Client: My target is a helix-hairpin-helix DNA-binding motif class 1 domain-containing protein from unclassified Candidatus Rokubacteria, possibly just one domain of it: MIAVLLTPFPALGAQHSGSHEASASVPAVNINTADVKELMTLSGVGRKVAEKIVEYRQTHGPFKKPEELRKIDGIGAALWERNRDRIVIK

My starting binder is this nanobody: QVQLVESGGGLVQAGGSLRLSCAVSGRTFSINAMGWFRQAPGKEREFVATIIVRDGSTLYADSVKGRFTISRDTAKNMVFLQMNSLKIEDTALYYCAVILGPYVIDLTSPGYYLYWGQGTQVTVSS

Modelled complex:
Amino acid sequence: MIAVLLTPFPALGAQHSGSHEASASVPAVNINTADVKELMTLSGVGRKVAEKIVEYRQTHGPFKKPEELRKIDGIGAALWERNRDRIVIK
Amino acid sequence: QVQLVESGGGLVQAGGSLRLSCAVSGRTFSINAMGWFRQAPGKEREFVATIIVRDGSTLYADSVKGRFTISRDTAKNMVFLQMNSLKIEDTALYYCAVILGPYVIDLTSPGYYLYWGQGTQVTVSS
Repeated sequence: MIAVLLTPFPALGAQHSGSHEASASVPAVNINTADVKELMTLSGVGRKVAEKIVEYRQTHGPFKKPEELRKIDGIGAALWERNRDRIVIK
Repeated sequence: QVQLVESGGGLVQAGGSLRLSCAVSGRTFSINAMGWFRQAPGKEREFVATIIVRDGSTLYADSVKGRFTISRDTAKNMVFLQMNSLKIEDTALYYCAVILGPYVIDLTSPGYYLYWGQGTQVTVSS
């Protein structure tokens, strides 16, 4: 694991512009298996949005691509982009 | 879409029995599992029992096996929890909950149940 190279610089906490490198130390969230509590660890995902994610996959079947998360009411492009490096489906 | 109302809680002496009821209304045709959970003060909500609608199979927490029985009335959209040989440790707020839809991973985790009642208090005294 090359963890040393990944996040010596979470530097943009004060500034949101410019490049942002995903941290390997941030836990991945499997949107096909995560419960409401785990989903709420995603940035900008509150209880109501997390419940919509769980309900969607329980009624429509598992997400086939991580990007399908944007089908959920309350998950726009900005929220998706903030979390994309953490979102897995397996 | 679904509303749940629990009843049947109360004060009972250790060794006694209570029967909890949960009336489910609304879009009930899509319910795939009906369960009971409980929460004691200062503790996390814990699984008690669930019944799978499709085949009637049941699952119980180890702490209640042999003492509690989950059942349902298919005609009336009701689920019941018969609680026998009650212990002081069974004191809690009891919730019924349901899962809609067929793609369910874990029936014992409250995080997968999206529709909950308000709860009914069970207090077991010595």

Where does it sit?

Consultant: Every structure and binding verdict here comes from computation, not experiment. Numbering runs sequentially along each chain, without an antibody scheme. The binder's third complementarity-determining loop, CDR3, lies across the target's loop at Thr33–Asp35, its helix from Glu51 to His60, and Gly61 just beyond. The site mixes acidic side chains, exposed backbone and some nonpolar surface. The best design so far is our reference, beginning with your starting sequence.

Client: My edits all fall in CDR3. How would binding shift with Pro102→Ser, Gly111→Ala and Leu114→Phe? Pro102 grazes target Gln58 and Thr59, Gly111 grazes Asp35 and Val36, and Leu114 rests on Glu51, Val54 and Glu55.

Consultant: It would likely weaken, and no reliable pose emerges. Phenylalanine may crowd the helix, or replacing proline and glycine may reshape the loop.

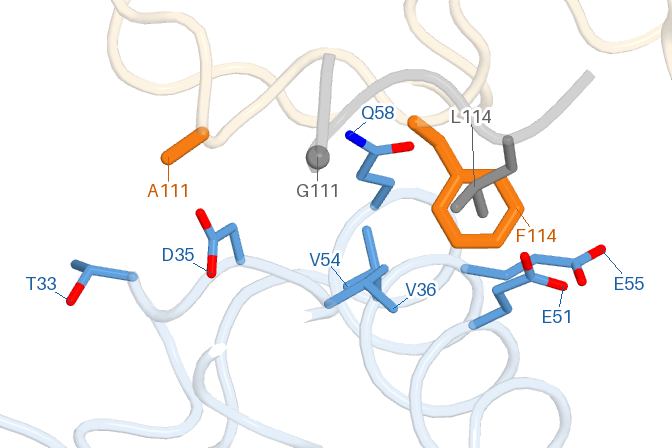
Leu114→Phe and Gly111→Ala near target Val36, Val54 and Glu55, with old side chains gray, new ones orange and target residues blue. Here and below, any dashes link polar atoms that lie close in one sampled model; some don't hold up in repeat predictions, and the text doesn't count them.

Client: Do Gly101→Leu, Ile105→Gly and Leu114→Thr give better affinity than the reference? Gly101 skims target Gln58 and Thr59, Ile105 leans on Thr33, and Leu114 covers Val54 and its neighbours.

Consultant: No, predicted affinity is poorer, with the placement uncertain. Two edits remove nonpolar surface while the other adds bulk beside the helix; any could contribute.

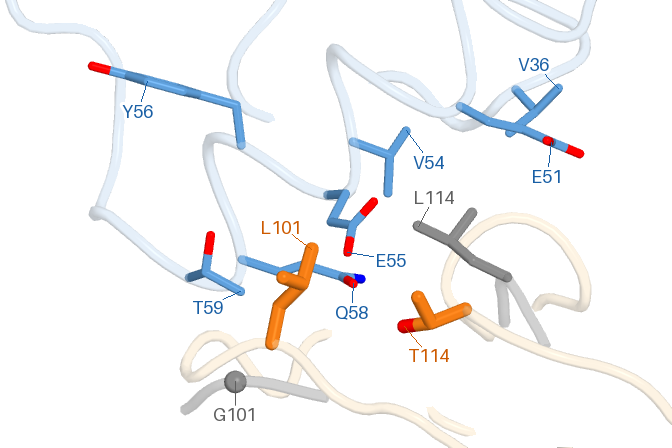
Leu114→Thr and Gly101→Leu, laid onto the earlier pose, near target Val54, Glu55 and Gln58.

Client: Characterise the outcome of Ile105→Val and Ser109→Arg. Ile105 contacts target Thr33, while Ser109 hardly reaches Asp35.

Consultant: Predicted binding improves, making this the reference. Arg109 lies against target Asp35 and forms salt bridges with both Asp35 and Glu38. Val105 has no consistent contact, but binder Val104 now meets Gln58. A long, positive side chain reaching two carboxylates is the likeliest explanation, though the edits come together.

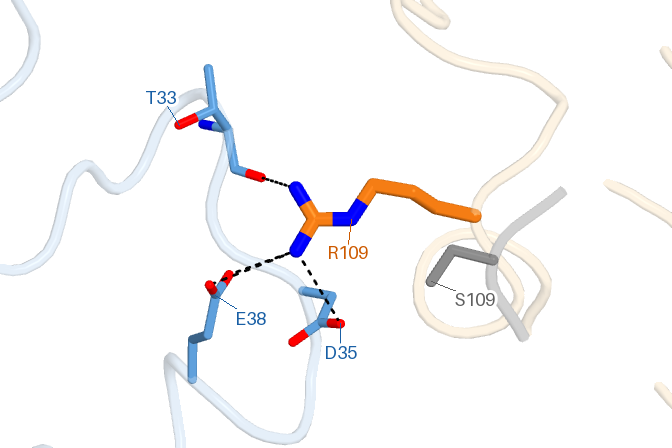
Ser109→Arg with target Thr33, Asp35 and Glu38.

Client: Are Val104→Ser, Thr108→Ser and Arg109→Ser enhancing, neutral or detrimental? Val104 touches target Gln58, Thr108 has no lasting contact, and Arg109 pairs with Asp35 and Glu38.

Consultant: Strongly detrimental in the prediction, leaving no dependable pose. Serine is too short and uncharged to replace those salt bridges, although the other edits may matter too.

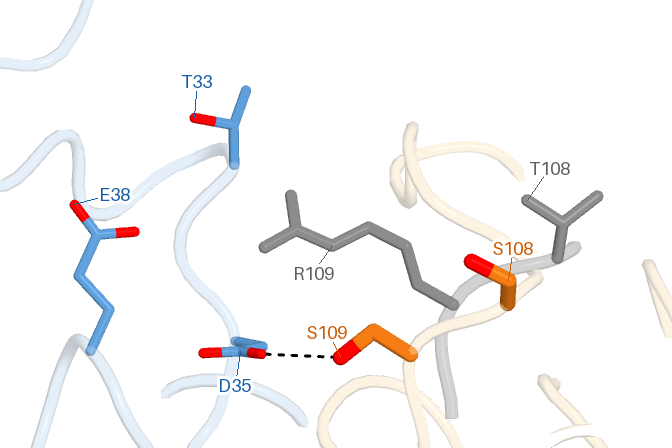
Arg109→Ser and Thr108→Ser with target Thr33, Asp35 and Glu38.

Client: Does a design with Ile99→His and Tyr112→Leu gain or lose affinity? Ile99 brushes target Gln58. Tyr112 lies on Thr33 and Asp35, hydrogen-bonds to Thr33's backbone, and bonds to Gln58 through its own backbone.

Consultant: It is predicted to lose a great deal, without settling into place. Leucine's branched shape may fit poorly, or histidine may disturb the loop's base.

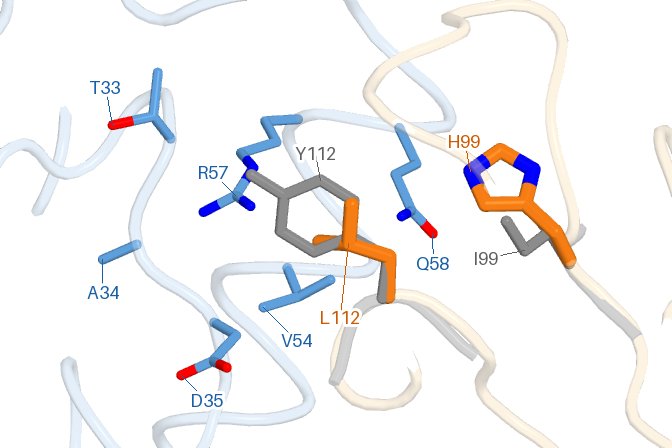
Tyr112→Leu and Ile99→His, laid onto the earlier pose, near target Thr33, Asp35 and Gln58.

Client: Which way does affinity move with Gly101→Arg, Arg109→His and Tyr112→Gln? Gly101 skims the target helix, Arg109 holds Asp35 and Glu38, and Tyr112 spans Thr33, Asp35 and Gln58.

Consultant: Sharply downward, by prediction, with no trustworthy pose. Histidine is shorter than arginine and mostly neutral, so the salt bridges probably suffer, but that cannot be separated from the other edits.

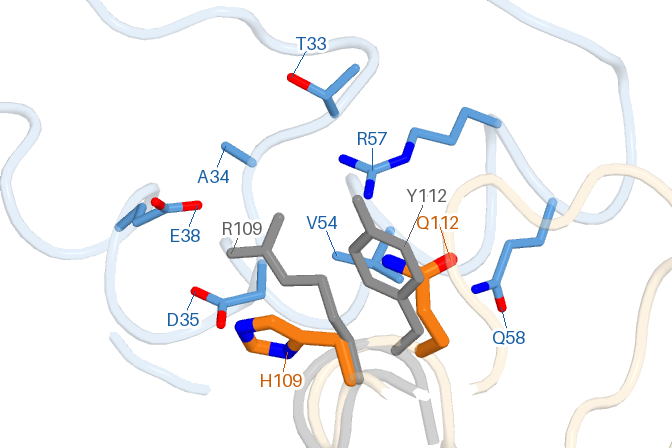
Tyr112→Gln and Arg109→His, laid onto the earlier pose, near target Thr33, Asp35 and Glu38.

Client: How would binding respond to Gly111→Lys alone? The glycine lightly touches target Asp35, Val36 and Val54.

Consultant: It would likely weaken, and the pose becomes uncertain. Positive charge near an acidic patch is evidently not enough. I infer that this position needs glycine's small size or backbone freedom.

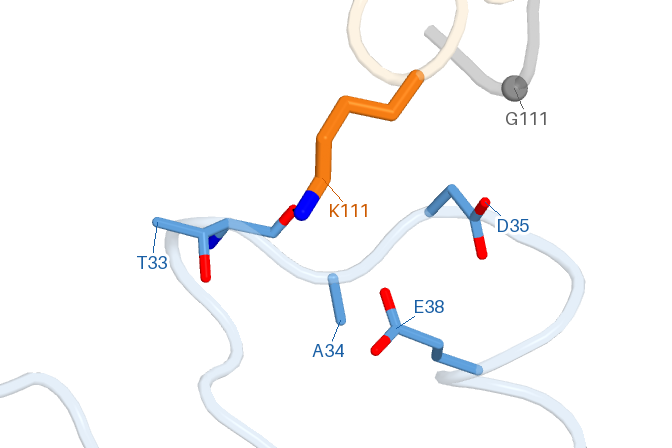
Gly111→Lys with target Thr33, Ala34, Asp35 and Glu38.

Client: Do Ile99→Leu and Leu114→Asn beat the reference? Ile99 just reaches target Gln58, and Leu114 sits on Glu51, Val54 and Glu55.

Consultant: No, expected affinity is far poorer, with no clear docking position. Asparagine is polar and probably covers Val54 and the glutamates' carbon stems badly, though the edit at 99 could contribute.

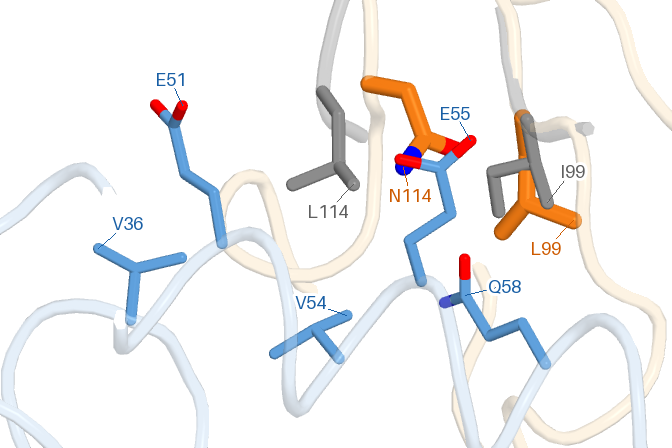
Leu114→Asn and Ile99→Leu, laid onto the earlier pose, near target Glu51, Val54 and Glu55.

Client: What is the outcome of Tyr103→Ser? The tyrosine lies along target Gln58, Thr59, His60 and Gly61, with a backbone-to-backbone hydrogen bond to Gln58.

Consultant: Severely impaired binding is predicted, and no firm pose remains. This single edit isolates the side chain. Serine could in principle keep the backbone bond, so the ring's broad contact over the helix end is probably what is missed.

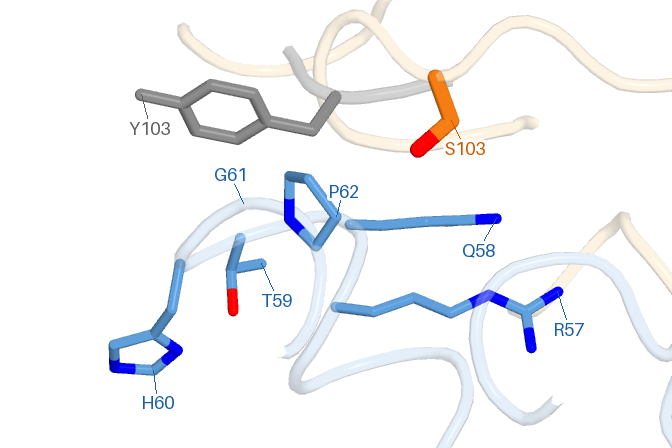
Tyr103→Ser with the target stretch from Arg57 to Pro62.

Client: How would you classify Leu100→Arg? The leucine only brushes target Glu55 and Thr59.

Consultant: Enhancing, as modelled, so it joins the reference. Arg100 forms a salt bridge with target Glu55. Binder Tyr115 now also presses against Glu55, while Val104 loses its packing on Gln58. Turning a marginal contact into a charge pair plausibly explains the gain.

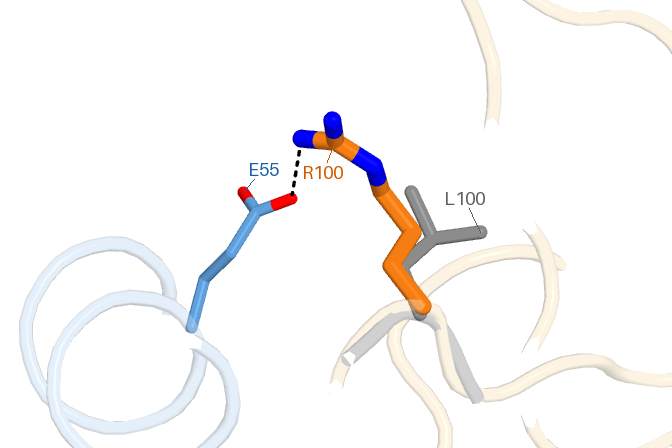
Leu100→Arg with target Glu55.

Client: Is affinity gained or lost with Pro102→Ile, Tyr103→Leu and Tyr112→Lys? Pro102 grazes target Gln58 and Thr59, Tyr103 covers the helix end, and Tyr112 contacts Thr33, Asp35 and Gln58.

Consultant: A large loss is predicted, with no convincing pose. Removing the ring at 103 is a reasonable suspect, given the serine result, but three edits share the outcome.

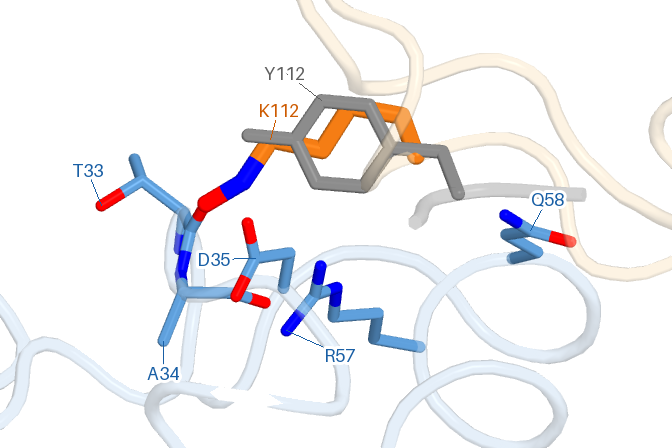
Tyr112→Lys with target Thr33, Asp35 and Gln58.

Client: Where does affinity go with Arg100→Ile, Tyr112→Met and Tyr115→Arg? Arg100 pairs with target Glu55, Tyr112 contacts Thr33, Asp35 and Gln58, and Tyr115 rests on Glu55 and hydrogen-bonds to it.

Consultant: Upward, in the prediction, and this becomes the reference. Ile100 only skims target Gln58 and Thr59, while Arg115 takes over the Glu55 salt bridge. Met112 gives up Thr33 but keeps the Asp35 contact and the backbone bond to Gln58, so tyrosine is dispensable there. Binder Glu44, in the framework, gains a salt bridge with target Lys37. Glu55 seemingly accepts an arginine from either position, though no one edit can claim the improvement.

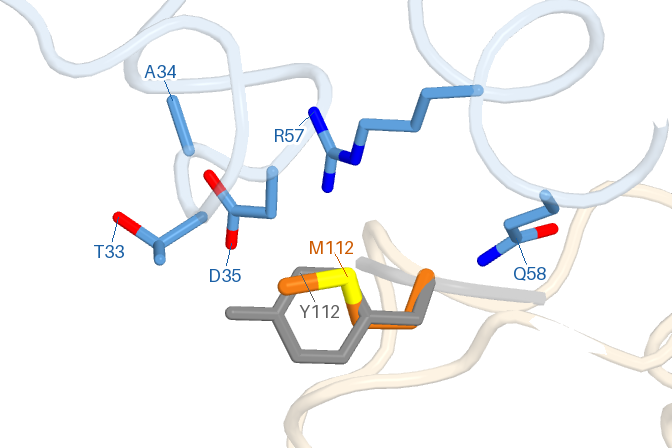
Tyr112→Met with target Thr33, Asp35 and Gln58.

Client: How would binding shift with Gly101→Pro and Arg115→Ser? Gly101 skims target Gln58 and Thr59, and Arg115 pairs with Glu55.

Consultant: It would likely weaken greatly, leaving the pose unresolved. Serine removes Glu55's positive partner, and proline restricts a backbone that may need glycine's flexibility.

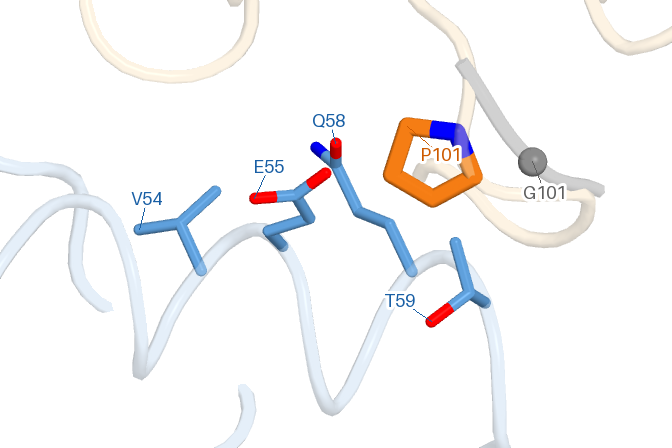
Gly101→Pro, laid onto the earlier pose, near target Glu55, Gln58 and Thr59.

Client: Do Pro102→Trp, Tyr103→Phe and Gly111→Glu improve on the reference? Pro102 grazes the target helix, Tyr103 covers its end, and Gly111 now shares a backbone hydrogen bond with Val36.

Consultant: No, predicted affinity is much poorer, with no credible placement. Glutamate brings bulk and negative charge near target Asp35, and tryptophan may distort the loop. Phenylalanine's own effect stays hidden.

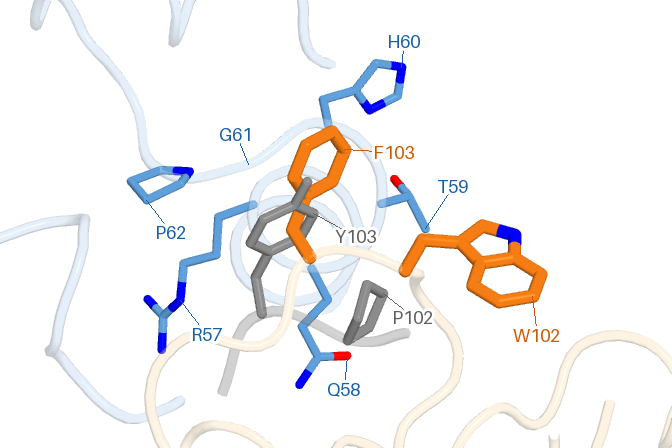
Tyr103→Phe and Pro102→Trp with target Arg57 through Pro62.

Client: Characterise Pro102→Ile with Leu114→Phe. Pro102 lightly meets target Gln58 and Thr59, while Leu114 nestles against Glu51, Val54 and Glu55.

Consultant: Modelled binding is badly impaired, and the pose is unreliable. Both replacements are hydrophobic, which suggests that shape matters, either in the loop's bend or against the helix.

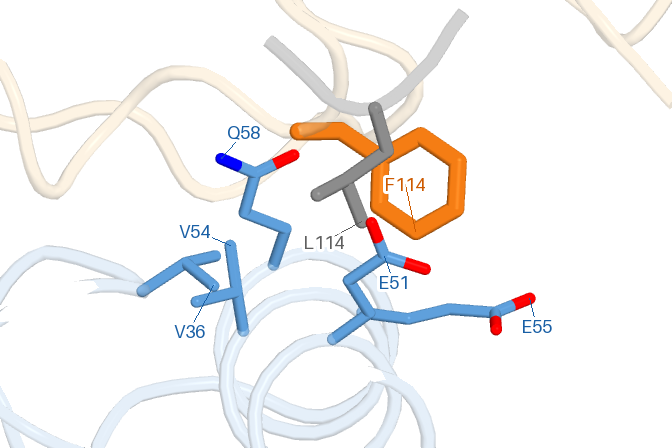
Leu114→Phe with target Glu51, Val54 and Glu55.

Client: Are Ile100→Val and Tyr103→Glu enhancing, neutral or detrimental? Ile100 brushes target Gln58 and Thr59, and Tyr103 stretches from Gln58 to Gly61.

Consultant: The prediction is strongly detrimental, with no settled pose. Trimming a marginal isoleucine seems the lesser change; exchanging a broad ring for a carboxylate on an already acidic site is the likelier cause.

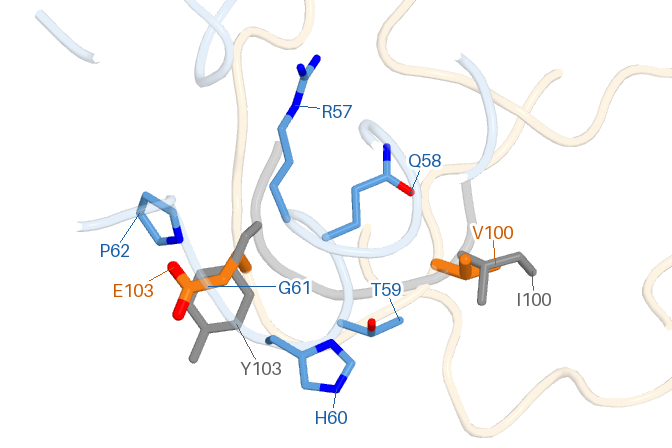
Tyr103→Glu and Ile100→Val with target Arg57 through Pro62.

Client: Does affinity rise or fall with Val104→Met and Arg109→Met? Val104 now only grazes target Gln58, while Arg109 bridges Asp35 and Glu38.

Consultant: It is expected to fall steeply, and the docking is uncertain. Methionine offers length without charge, so this fits a need for the salt bridges, although the edit at 104 clouds the comparison.

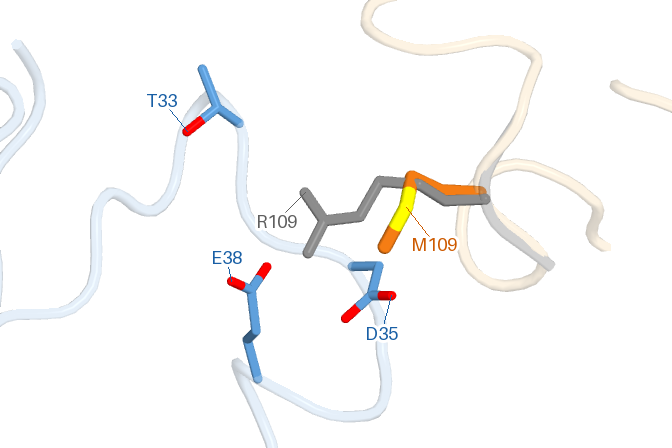
Arg109→Met, laid onto the earlier pose, near target Asp35 and Glu38.

Client: Which direction does affinity take with Gly101→Glu, Tyr103→Phe and Gly111→Leu? Gly101 skims the target helix, Tyr103 lies over its end, and Gly111 bonds to Val36's backbone.

Consultant: Far downward, as computed, with no well-defined pose. Replacing both glycines may crowd or strain the loop, so again we cannot tell whether tyrosine's hydroxyl matters.

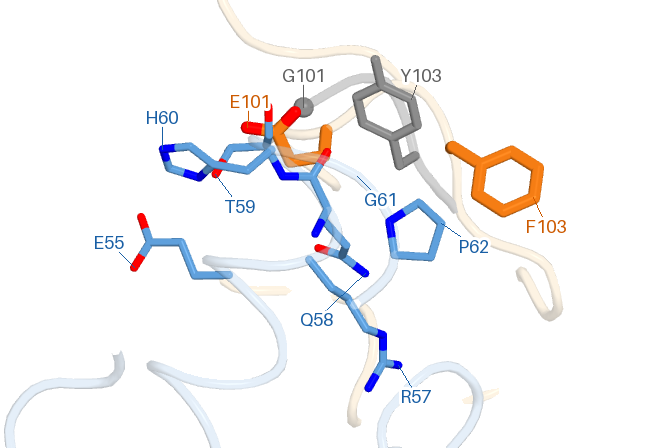
Tyr103→Phe and Gly101→Glu, laid onto the earlier pose, near target Glu55, Gln58 and His60.

Client: How would binding change with Pro102→Ala and Tyr103→Thr? Pro102 brushes target Gln58 and Thr59, and Tyr103 contacts Gln58 through Gly61.

Consultant: It would probably weaken severely, with no pose to rely on. Threonine, like serine, seems too small to cover the helix end, and alanine may loosen the loop.

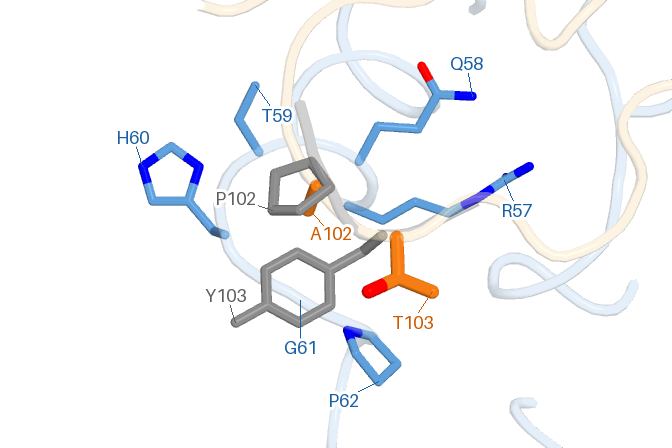
Tyr103→Thr and Pro102→Ala with target Arg57 through Pro62.

Client: Which design is best overall?

Consultant: The reference carrying Leu100→Ile, Ile105→Val, Ser109→Arg, Tyr112→Met and Tyr115→Arg. It is predicted to bind far better than the start, with moderate confidence in its interface: QVQLVESGGGLVQAGGSLRLSCAVSGRTFSINAMGWFRQAPGKEREFVATIIVRDGSTLYADSVKGRFTISRDTAKNMVFLQMNSLKIEDTALYYCAVIIGPYVVDLTRPGMYLRWGQGTQVTVSS

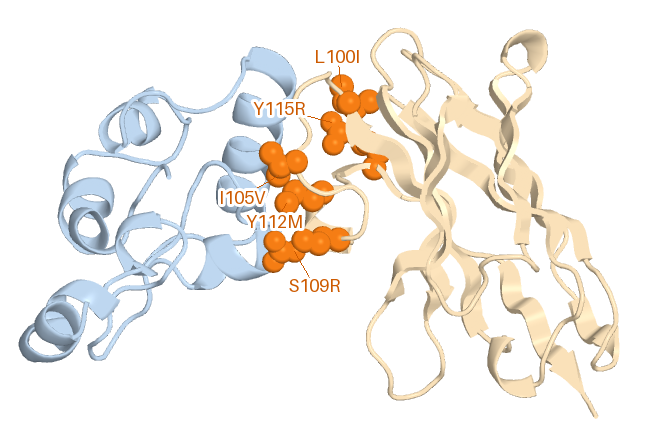
The whole final complex, target pale blue and binder pale orange, with side chains that differ from the start as orange spheres.

Client: What does this target want from a binder?

Consultant: The predictions favor arginines placed to reach its acids: binder Arg109 for target Asp35 and Glu38, and Arg115 for Glu55. Framework Glu44 adds a charge pair with target Lys37.

They also favor binder Tyr103 over the helix end, Leu114 against target Glu51, Val54 and Glu55, Met112 on Asp35, and Val105, which in this design rests on Thr33. Backbone hydrogen bonds run from binder 103 and 112 to target Gln58, and from Gly111 to Val36.

They disfavor shrinking Tyr103 or giving position 111 a side chain, each supported by a single edit. Removing the charge at 109, or replacing Gly101, Pro102 or Leu114, also fares poorly, though only in combination with other edits. On that evidence, preserve the loop's shape and add positive charge where it can reach a carboxylate.